# Designing a Minibinder for Gamma-Glutamylcyclotransferase

The target was a gamma-glutamylcyclotransferase from Microbacteriaceae, or possibly one domain of it: MLDQPGVDDDAARTTHDVFSFGTLRQGSVQQAIYGGPVPTVPDSLVGWRLTTVRITDPAVIAASGSDEHPGIERSGDPADRVDGGVLTLDDGGLAATDRYESVGYERTSVVLASGREAWIYVPRPGVDA

The starting design was a 63-residue minibinder with four helices: SPPAFSNEEVRRFPAANPELFFKALKFVADYGKGFSDEELERKLKKRFPDAPPRMRKFLKQIR

Predicted starting complex, target first:
């Protein structure tokens, strides 16, 4: 089992780390999005804080029933941090995550408290901030 | 803790209608914590009328 050279081939080497402070960490959500659990380990964003993003588009507010949704922003204060988890995904997993996050969010790269480089999804520019 | 959905059943939700499921899942992840179960059920029925009742139950539990 542990002696499986094919695990290290080039086709299996492309992985992407995605940081989530939300429901993507839940096994049932991962099962639904990825077809099964994915490697997930705790990590943090230092110098970032959770926010509430104000929605001003009346059509969005009417559909959602809310003028707010969760967000994350850089604070610049090393005492601020957001605890979460890092999902390790293949190309298909990253595409599924992009599809899941596509409304209202865009992907950007950060360095986590562990030193790991990872993707996060932040609200698109132009949303109330 | 809430009743678990089996892995096989959860896999069926996106398989049956992936566009519907991913949109509903994102809606609940973004907005669901601000609603009671009754209000979320009403909004899911209105915005996603083709979502099966079992899918709506799953979505409310993962909020």
């Amino acid at each position: 089992m542990l002696d499986q050279p094919g695990v290290d081939d080039d086709a299996a080497r492309t992985t992407h780390d995605v940081f989530s402070f939300g429901t993507l960490r839940q096994g049932s959500v991962q099962q639904a999005i990825y077809g099964g659990p994915v490697p997930t380990v705790p990590d943090s964003l230092v110098g970032w804080r959770l926010t509430t993003v104000r929605i001003t588009d009346p059509a969005v507010i009417a559909a959602s029933g809310s003028d707010e949704h969760p967000g994350i922003e850089r604070s610049g204060d090393p005492a601020d941090r957001v605890d979460g988890g890092v999902l390790t995904l293949d190309d298909g997993g990253l595409a599924a995550t992009d599809r899941y996050e596509s409304v209202g969010y865009e992907r950007t790269s950060v360095v986590l408290a562990s030193g790991r480089e990872a993707w996060i999804y932040v609200p698109r520019p132009g949303v109330d901030a | 803790s809430p009743p678990a959905f089996s892995n096989e059943e959860v896999r069926r939700f996106p398989a049956a209608n992936p566009e519907l499921f991913f949109k509903a899942l994102k809606f609940v992840a973004d907005y669901g914590k601000g609603f009671s179960d009754e209000e979320l059920e009403r909004k899911l029925k209105k915005r996603f009328p083709d979502a099966p009742p079992r899918m709506r139950k799953f979505l409310k539990q993962i909020r």

The site comprised three mainly helical parts of the target: the stretch from Thr23 to Gly35, a patch of small side chains from Ala59 to Ser64 with His69 nearby, and a segment bearing Arg99, Tyr100 and Glu101. The binder's second helix supplied most of the initial contacts, through Phe21, Phe22, Leu25, Lys26 and Tyr31.

All structures and outcomes described here were computed, and none was measured experimentally. Each candidate was made from the current lead, initially the starting design, and its mutations were carried forward only if predicted binding improved.

## Candidate 1: K26D

Lys26, on the binder's second helix, formed a salt bridge with target Glu101 and lay against target Tyr100 and Tyr105. Compared with the current lead, the K26D variant ranked lower for predicted binding. It could not be placed reliably on the target. Aspartate probably replaced attraction to Glu101 with repulsion, and it lacked the long aliphatic stem that lysine can rest against aromatic rings.

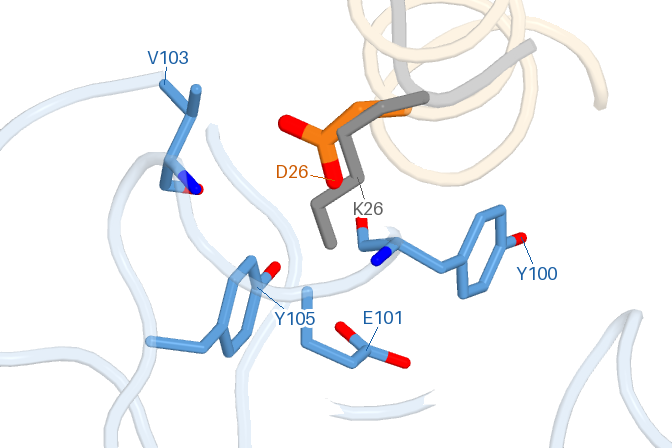
K26D, with the old side chain in gray, the new one in orange, and target Tyr100, Glu101, Val103 and Tyr105 in blue. Each close-up shows one of several predicted models, with close polar atoms joined by dashes; a bond that most other predictions lack is treated as absent in the text.

## Candidate 2: R11Q + E19Y + F27T + K43S

Binder Arg11, on the first helix, grazed target Gly35, and Phe27, on the second, grazed target Ala63. Binder Glu19 and Lys43 had no persistent partners. Calculations indicated that the four mutations disfavored complex formation. No dependable binding orientation emerged, and such marginal contacts did not reveal which change was responsible.

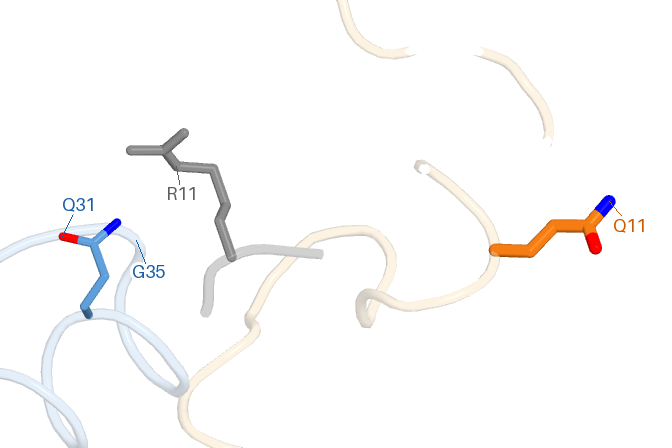
R11Q near target Gln31 and Gly35, with the variant superimposed on the earlier design's pose.

## Candidate 3: F27Y

This mutation added a hydroxyl group to binder Phe27, the ring that brushed target Ala63. The F27Y interface was predicted to be about as favorable as that of the current lead, although its geometry was uncertain. Tyrosine may have been tolerated because it preserved the aromatic ring.

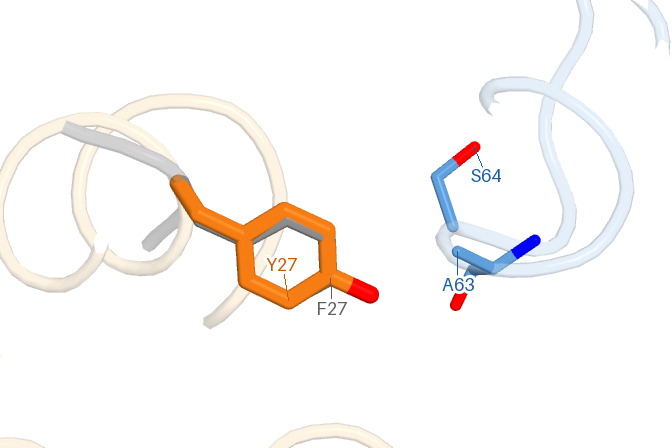
F27Y beside target Ala63 and Ser64.

## Candidate 4: K23A

Lys23 sat on the binder's second helix without consistently reaching the target. In essence, K23A left predicted binding where it was. Alanine made no lasting contact either, suggesting that even on the main binding helix, a side chain without a partner could be shortened at little cost.

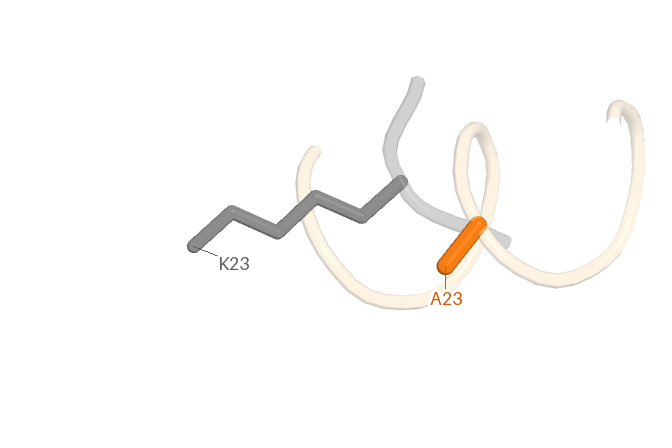
K23A, with no target residue close enough to be drawn.

## Candidate 5: F35L

Phe35, in the loop after the binder's second helix, skimmed target Ser64 and Gly65. Modelled binding by the F35L variant resembled that of the current lead. The smaller leucine lost these faint contacts, which apparently had contributed little.

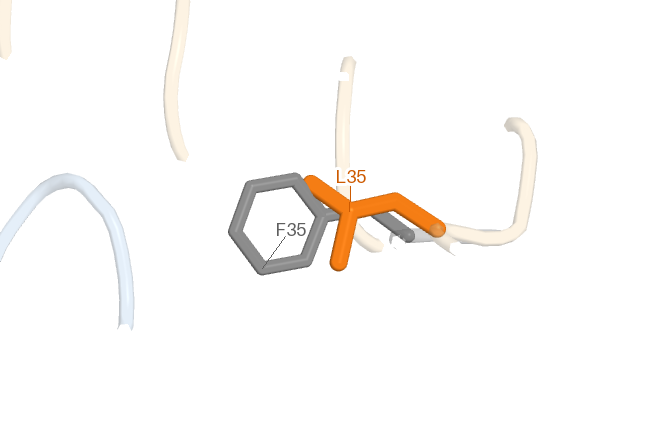
F35L, with the old binder superimposed on the new pose and no target residue within drawing range.

## Candidate 6: R11Y + F22I + D30N + F58L

Binder Phe22 rested against target Ile33 and Arg99. Binder Arg11 and Asp30 just reached target Gly35 and His69, respectively, while Phe58, on the fourth helix, had no regular partner. With these mutations, predicted binding stayed about the same.

The binder nevertheless shifted. Its Tyr11 hydrogen-bonded to the backbone of target Gly35, Ile22 met target Tyr100, Asn30 brushed target Thr23, and Leu58 remained unengaged. Binder Lys26 gained a hydrogen bond to the Tyr100 backbone, and binder Phe27 and Arg47 settled against target Ala63 and Ala59, but binder Leu25 left target Ile33. Gains and losses may have cancelled.

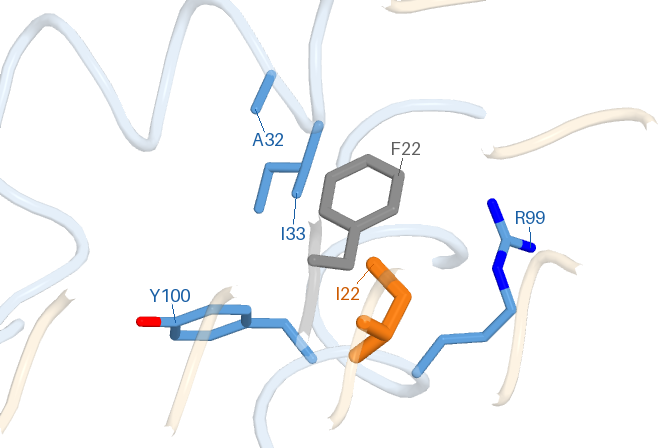
F22I among target Ala32, Ile33, Arg99 and Tyr100.

## Candidate 7: R11S + F21V + F35S + F58Y

Of these binder residues, only Phe21 had a substantial contact, with target Ala32. Arg11 and Phe35 touched the target lightly, and Phe58 did not engage it. Set against the current lead, the variant ranked lower for predicted binding, and its placement was unresolved. Losing two aromatic rings could have weakened either the interface or the binder's own core.

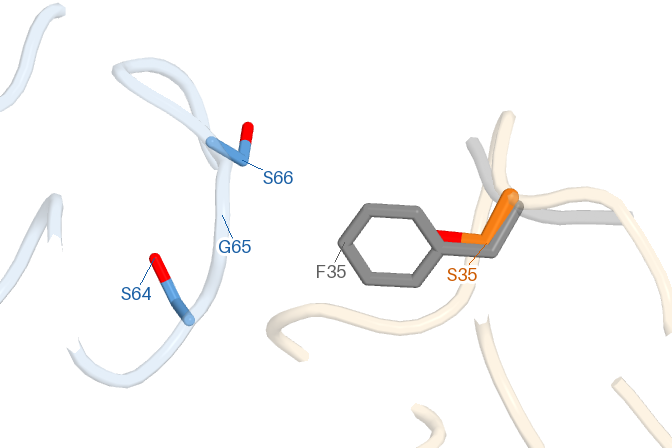
F35S near target Ser64, Gly65 and Ser66, with the variant overlaid on the earlier design's pose.

## Candidate 8: A4N + P14K + F48Y + K60R

Binder Ala4 and Phe48 lay in loops, Pro14 in the first helix and Lys60 in the fourth, all without sustained target contact. Calculations indicated that the combination strongly favored complex formation, and it became the current lead.

Among the new residues, only Lys14 engaged the target, donating hydrogen bonds to the backbone of Ala32 and Ile33. These lay near the C-terminal end of a target helix, where exposed carbonyl oxygens and the helix dipole generally suit a positive charge. Removing proline may also have steadied the binder's helix, although this candidate alone could not divide the credit among four mutations.

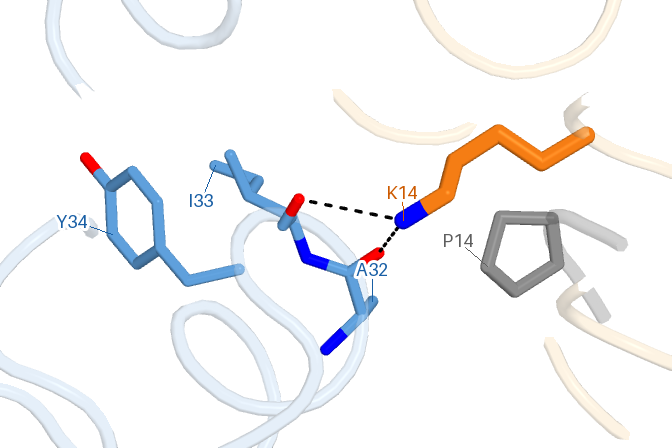
P14K beside target Ala32, Ile33 and Tyr34.

## Candidate 9: K14A

This mutation trimmed binder Lys14, the partner of the target's Ala32 and Ile33 backbone, to a methyl side chain. The K14A interface was predicted to be far worse than that of the current lead. Ala14 had no stable contact with the target. Because proline was still absent and the other three mutations remained, the comparison pointed to the lysine side chain itself as a major contributor.

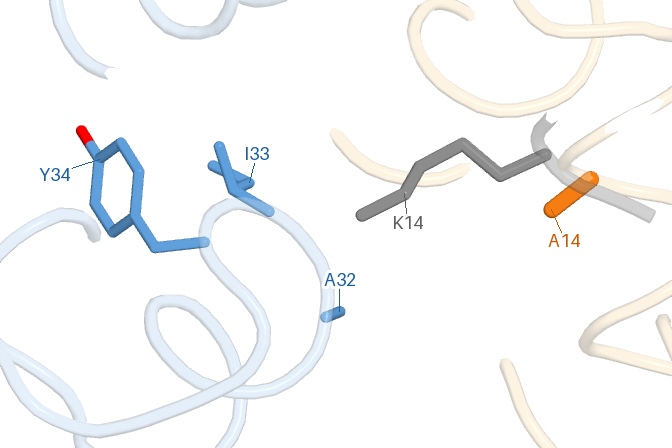
K14A beside target Ala32, Ile33 and Tyr34.

## Candidate 10: K14L + P18G + K26R + R47K

Binder Lys14 bonded to the target helix end, Pro18 grazed target Arg99, and Lys26 engaged target Tyr100 and Glu101. Arg47, on the binder's third helix, hydrogen-bonded to the backbone of target Ala62 and Ala63. Together, the mutations pushed predicted binding sharply downward, leaving no well-defined complex. Leucine's side chain cannot donate hydrogen bonds, so the result agreed with K14A, though the other changes may have added to the loss.

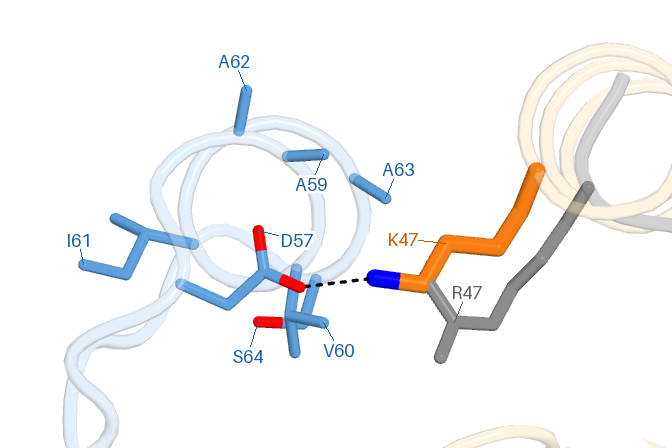
R47K near target Asp57 and the stretch from Ala59 to Ser64.

## Candidate 11: K45A + R47L

Both positions lay on the binder's third helix. Lys45 had no regular partner, whereas Arg47 leaned on target Ala63 and bonded to the backbone there and at Ala62. Predicted binding by this variant surpassed that of the current lead, and both mutations were kept.

Leu47 settled against target Ala59, while Ala45 stayed out of contact. Binder Lys43 took up a hydrogen bond to the Ala63 backbone, binder Ile62 reached target Val29, and binder Lys23 lost a contact with target Val103. Leucine plausibly suited this small nonpolar patch, with Lys43 replacing arginine as a donor, but neither mutation was tested alone.

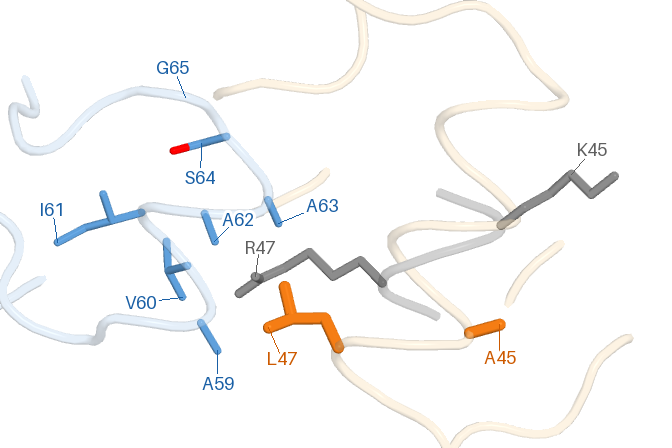
K45A + R47L, with target residues Ala59 through Gly65.

## Candidate 12: Y31L

Tyr31, late in the binder's second helix, lay against target Ser64. With Y31L, expected binding held roughly steady, and tyrosine was retained. Leu31 kept the Ser64 contact and added target Ile55, while binder Phe27 parted from target Ala63. The position seemed to accept nonpolar bulk without requiring a ring or hydroxyl.

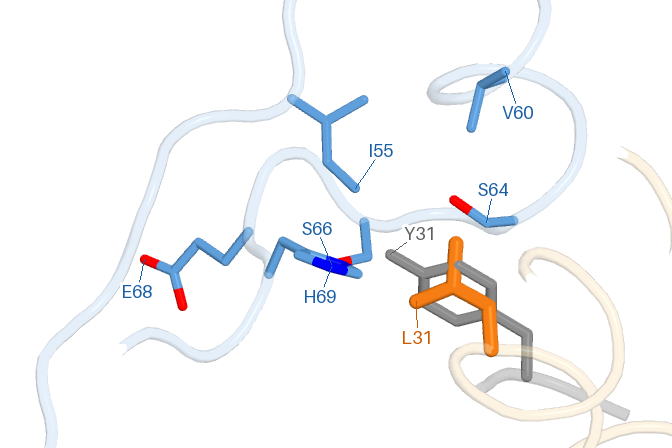
Y31L among target Ile55, Val60, Ser64, Ser66, Glu68 and His69.

## Candidate 13: N17Y

Asn17 occupied the loop between the binder's first two helices and made no persistent target contact. Benchmarked against the current lead, the N17Y variant ranked higher for predicted binding and replaced it.

Tyr17 did not engage the target either. Elsewhere, binder Asn7 came against target Gly35 and hydrogen-bonded to its backbone, while binder Pro18 and Phe21 lost contacts with target Arg99 and Ala32, respectively. The altered loop may have repositioned the first helix, but the contacts offered no direct explanation.

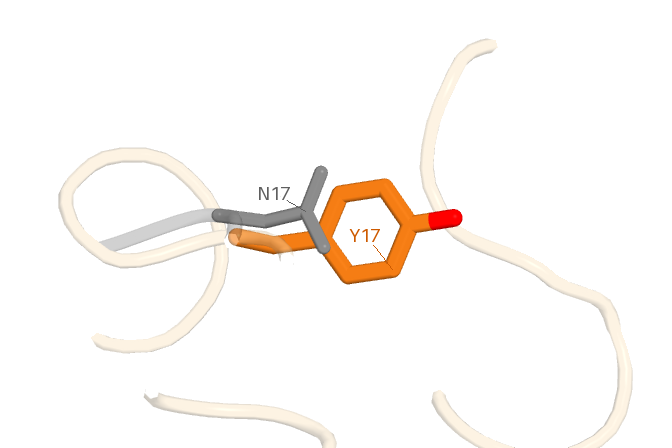
N17Y, with no target residue near enough to appear.

## Candidate 14: F22Q + D30K + F35S + F58M

Binder Phe22 now nestled among target Ile33, Ala96, Arg99 and Tyr100, and Asp30 hydrogen-bonded to target His69. Binder Phe35 and Phe58 touched target Ser64 and Ala32, respectively. Calculations indicated that these mutations strongly disfavored complex formation, and no reliable arrangement was found. Polar glutamine probably suited the largely nonpolar surroundings of position 22 poorly, and charged lysine could not replace aspartate as a hydrogen-bond acceptor. Neither effect could be separated from the loss of the other two rings.

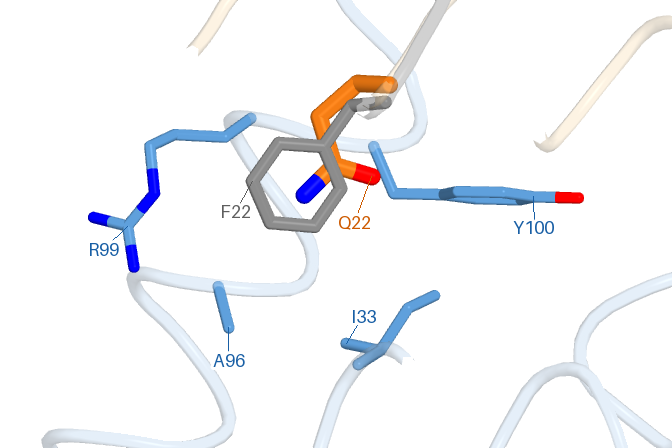
F22Q among target Ile33, Ala96, Arg99 and Tyr100.

## Candidate 15: K14M + F22L

This pair altered binder Lys14, bonded to target Ala32 and Ile33, and binder Phe22, which spanned from target Ile33 to Tyr100. The resulting interface was predicted to be much poorer than that of the current lead.

Met14 only brushed Ala32, and Leu22 only skimmed target Arg99 and Tyr100. The binder moved, gaining contacts with target Ala32 and Ser66 but losing others with Gly35, Ala63 and Ser64. Methionine approximates lysine's shape without its ammonium group. Given the cost of K14A and the earlier tolerance of Ile22 in a combination, K14M was the likelier cause, though F22L may have contributed.

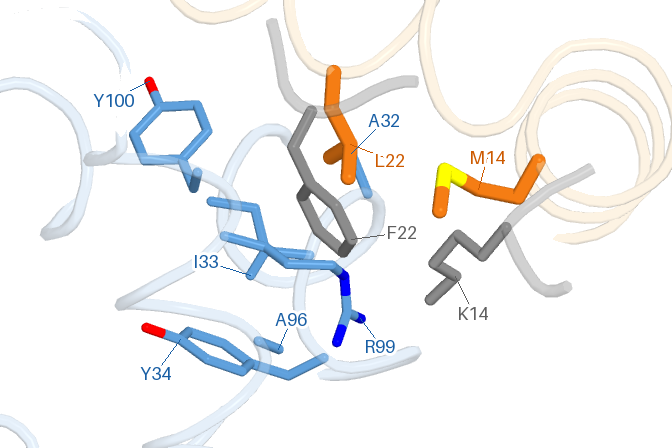
K14M + F22L, with target Ala32, Ile33, Tyr34, Ala96, Arg99 and Tyr100.

## Candidate 16: P3S + E41D + A45K + F58I

Binder Pro3, near the N-terminus, and Glu41 and Ala45, on the third helix, lacked steady partners, while Phe58 touched target Ala32. Overall, the mutations moved predicted binding little and were not kept.

None of the new residues engaged the target. Binder Phe5, Val10 and Lys23 picked up target Gln31, Ala32 and Val103, respectively, while binder Phe22 lost target Ala96. The tolerated return of Lys45 hinted that R47L had mattered more in candidate 11.

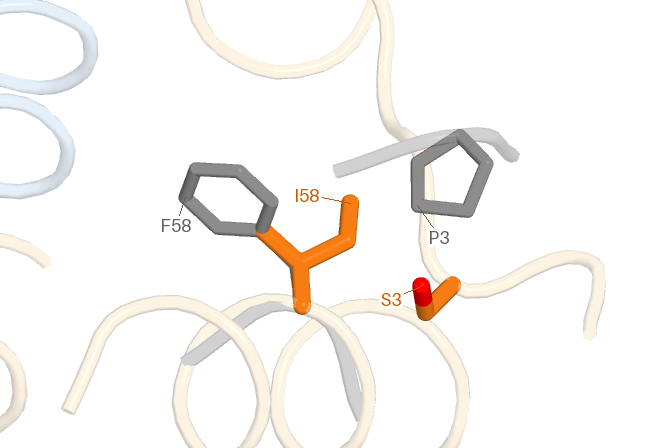
P3S + F58I, with the old binder overlaid on the new pose and no target residue close enough to show.

## Candidate 17: A29K + I62R

Ala29, on the binder's second helix, sat against target Thr23. Ile62, on the fourth, covered target Ser28, Val29 and Ala32 and hydrogen-bonded through its own backbone to Ser28. Predicted binding by this variant trailed far behind that of the current lead, with no trustworthy placement. Long, charged side chains probably fitted badly where compact nonpolar ones had met the target, although either mutation could have been responsible.

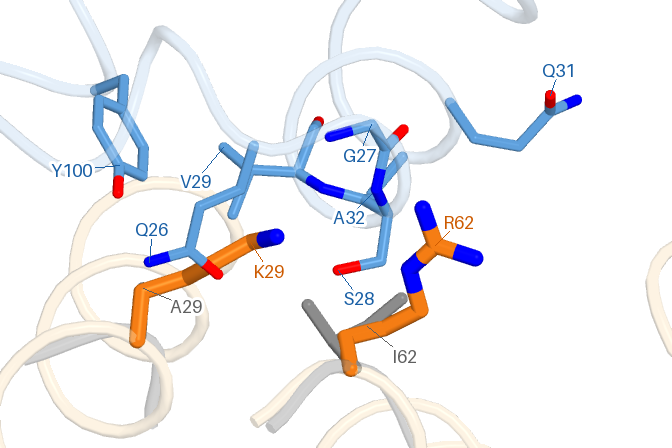
A29K + I62R, with target residues including Gln26, Ser28, Val29, Ala32 and Tyr100.

## What the target wanted from a binder

The best design was candidate 13, which carried A4N + P14K + N17Y + K45A + R47L + F48Y + K60R and ranked far above the starting design in predicted binding, with a confidently modelled interface.

Its sequence was: SPPNFSNEEVRRFKAAYPELFFKALKFVADYGKGFSDEELERKLAKLYPDAPPRMRKFLRQIR

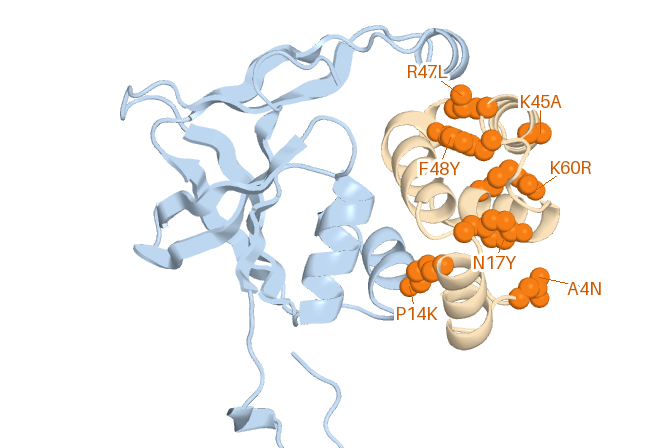
The final complex, with the target in pale blue, the binder in pale orange, and side chains that differ from the start as orange spheres.

The predictions most clearly favored lysine at binder position 14, donating hydrogen bonds to the backbone of target Ala32 and Ile33. They also favored lysine over aspartate at position 26, opposite target Glu101. Between these polar anchors, the hydrophobic binder residues Phe22 and Leu25 covered target Ile33 and Tyr100.

Around this center, the favored binder placed small Ala29 against target Thr23 and nonpolar Ile62 against target Ser28, Val29 and Ala32. Its Leu47 met target Ala59 and Val60, beside the hydrogen bond from its Lys43 to the target's Ala63 backbone. Binder Asn7 added hydrogen bonds to target Gln31 and Gly35, Asp30 to target His69, and Lys33 to target Gln26. These preferences were less certain, resting on combined mutations or modelled contacts alone. Tyrosine was favored at binder position 17, apparently indirectly, while positions 23, 27, 31 and 35 each tolerated a single substitution.

The predictions argued against removing the charged donor at binder position 14 or reversing the charge at 26. More tentatively, they disfavored a polar residue at 22, long charged residues at 29 and 62, and the removal of several aromatic rings at once.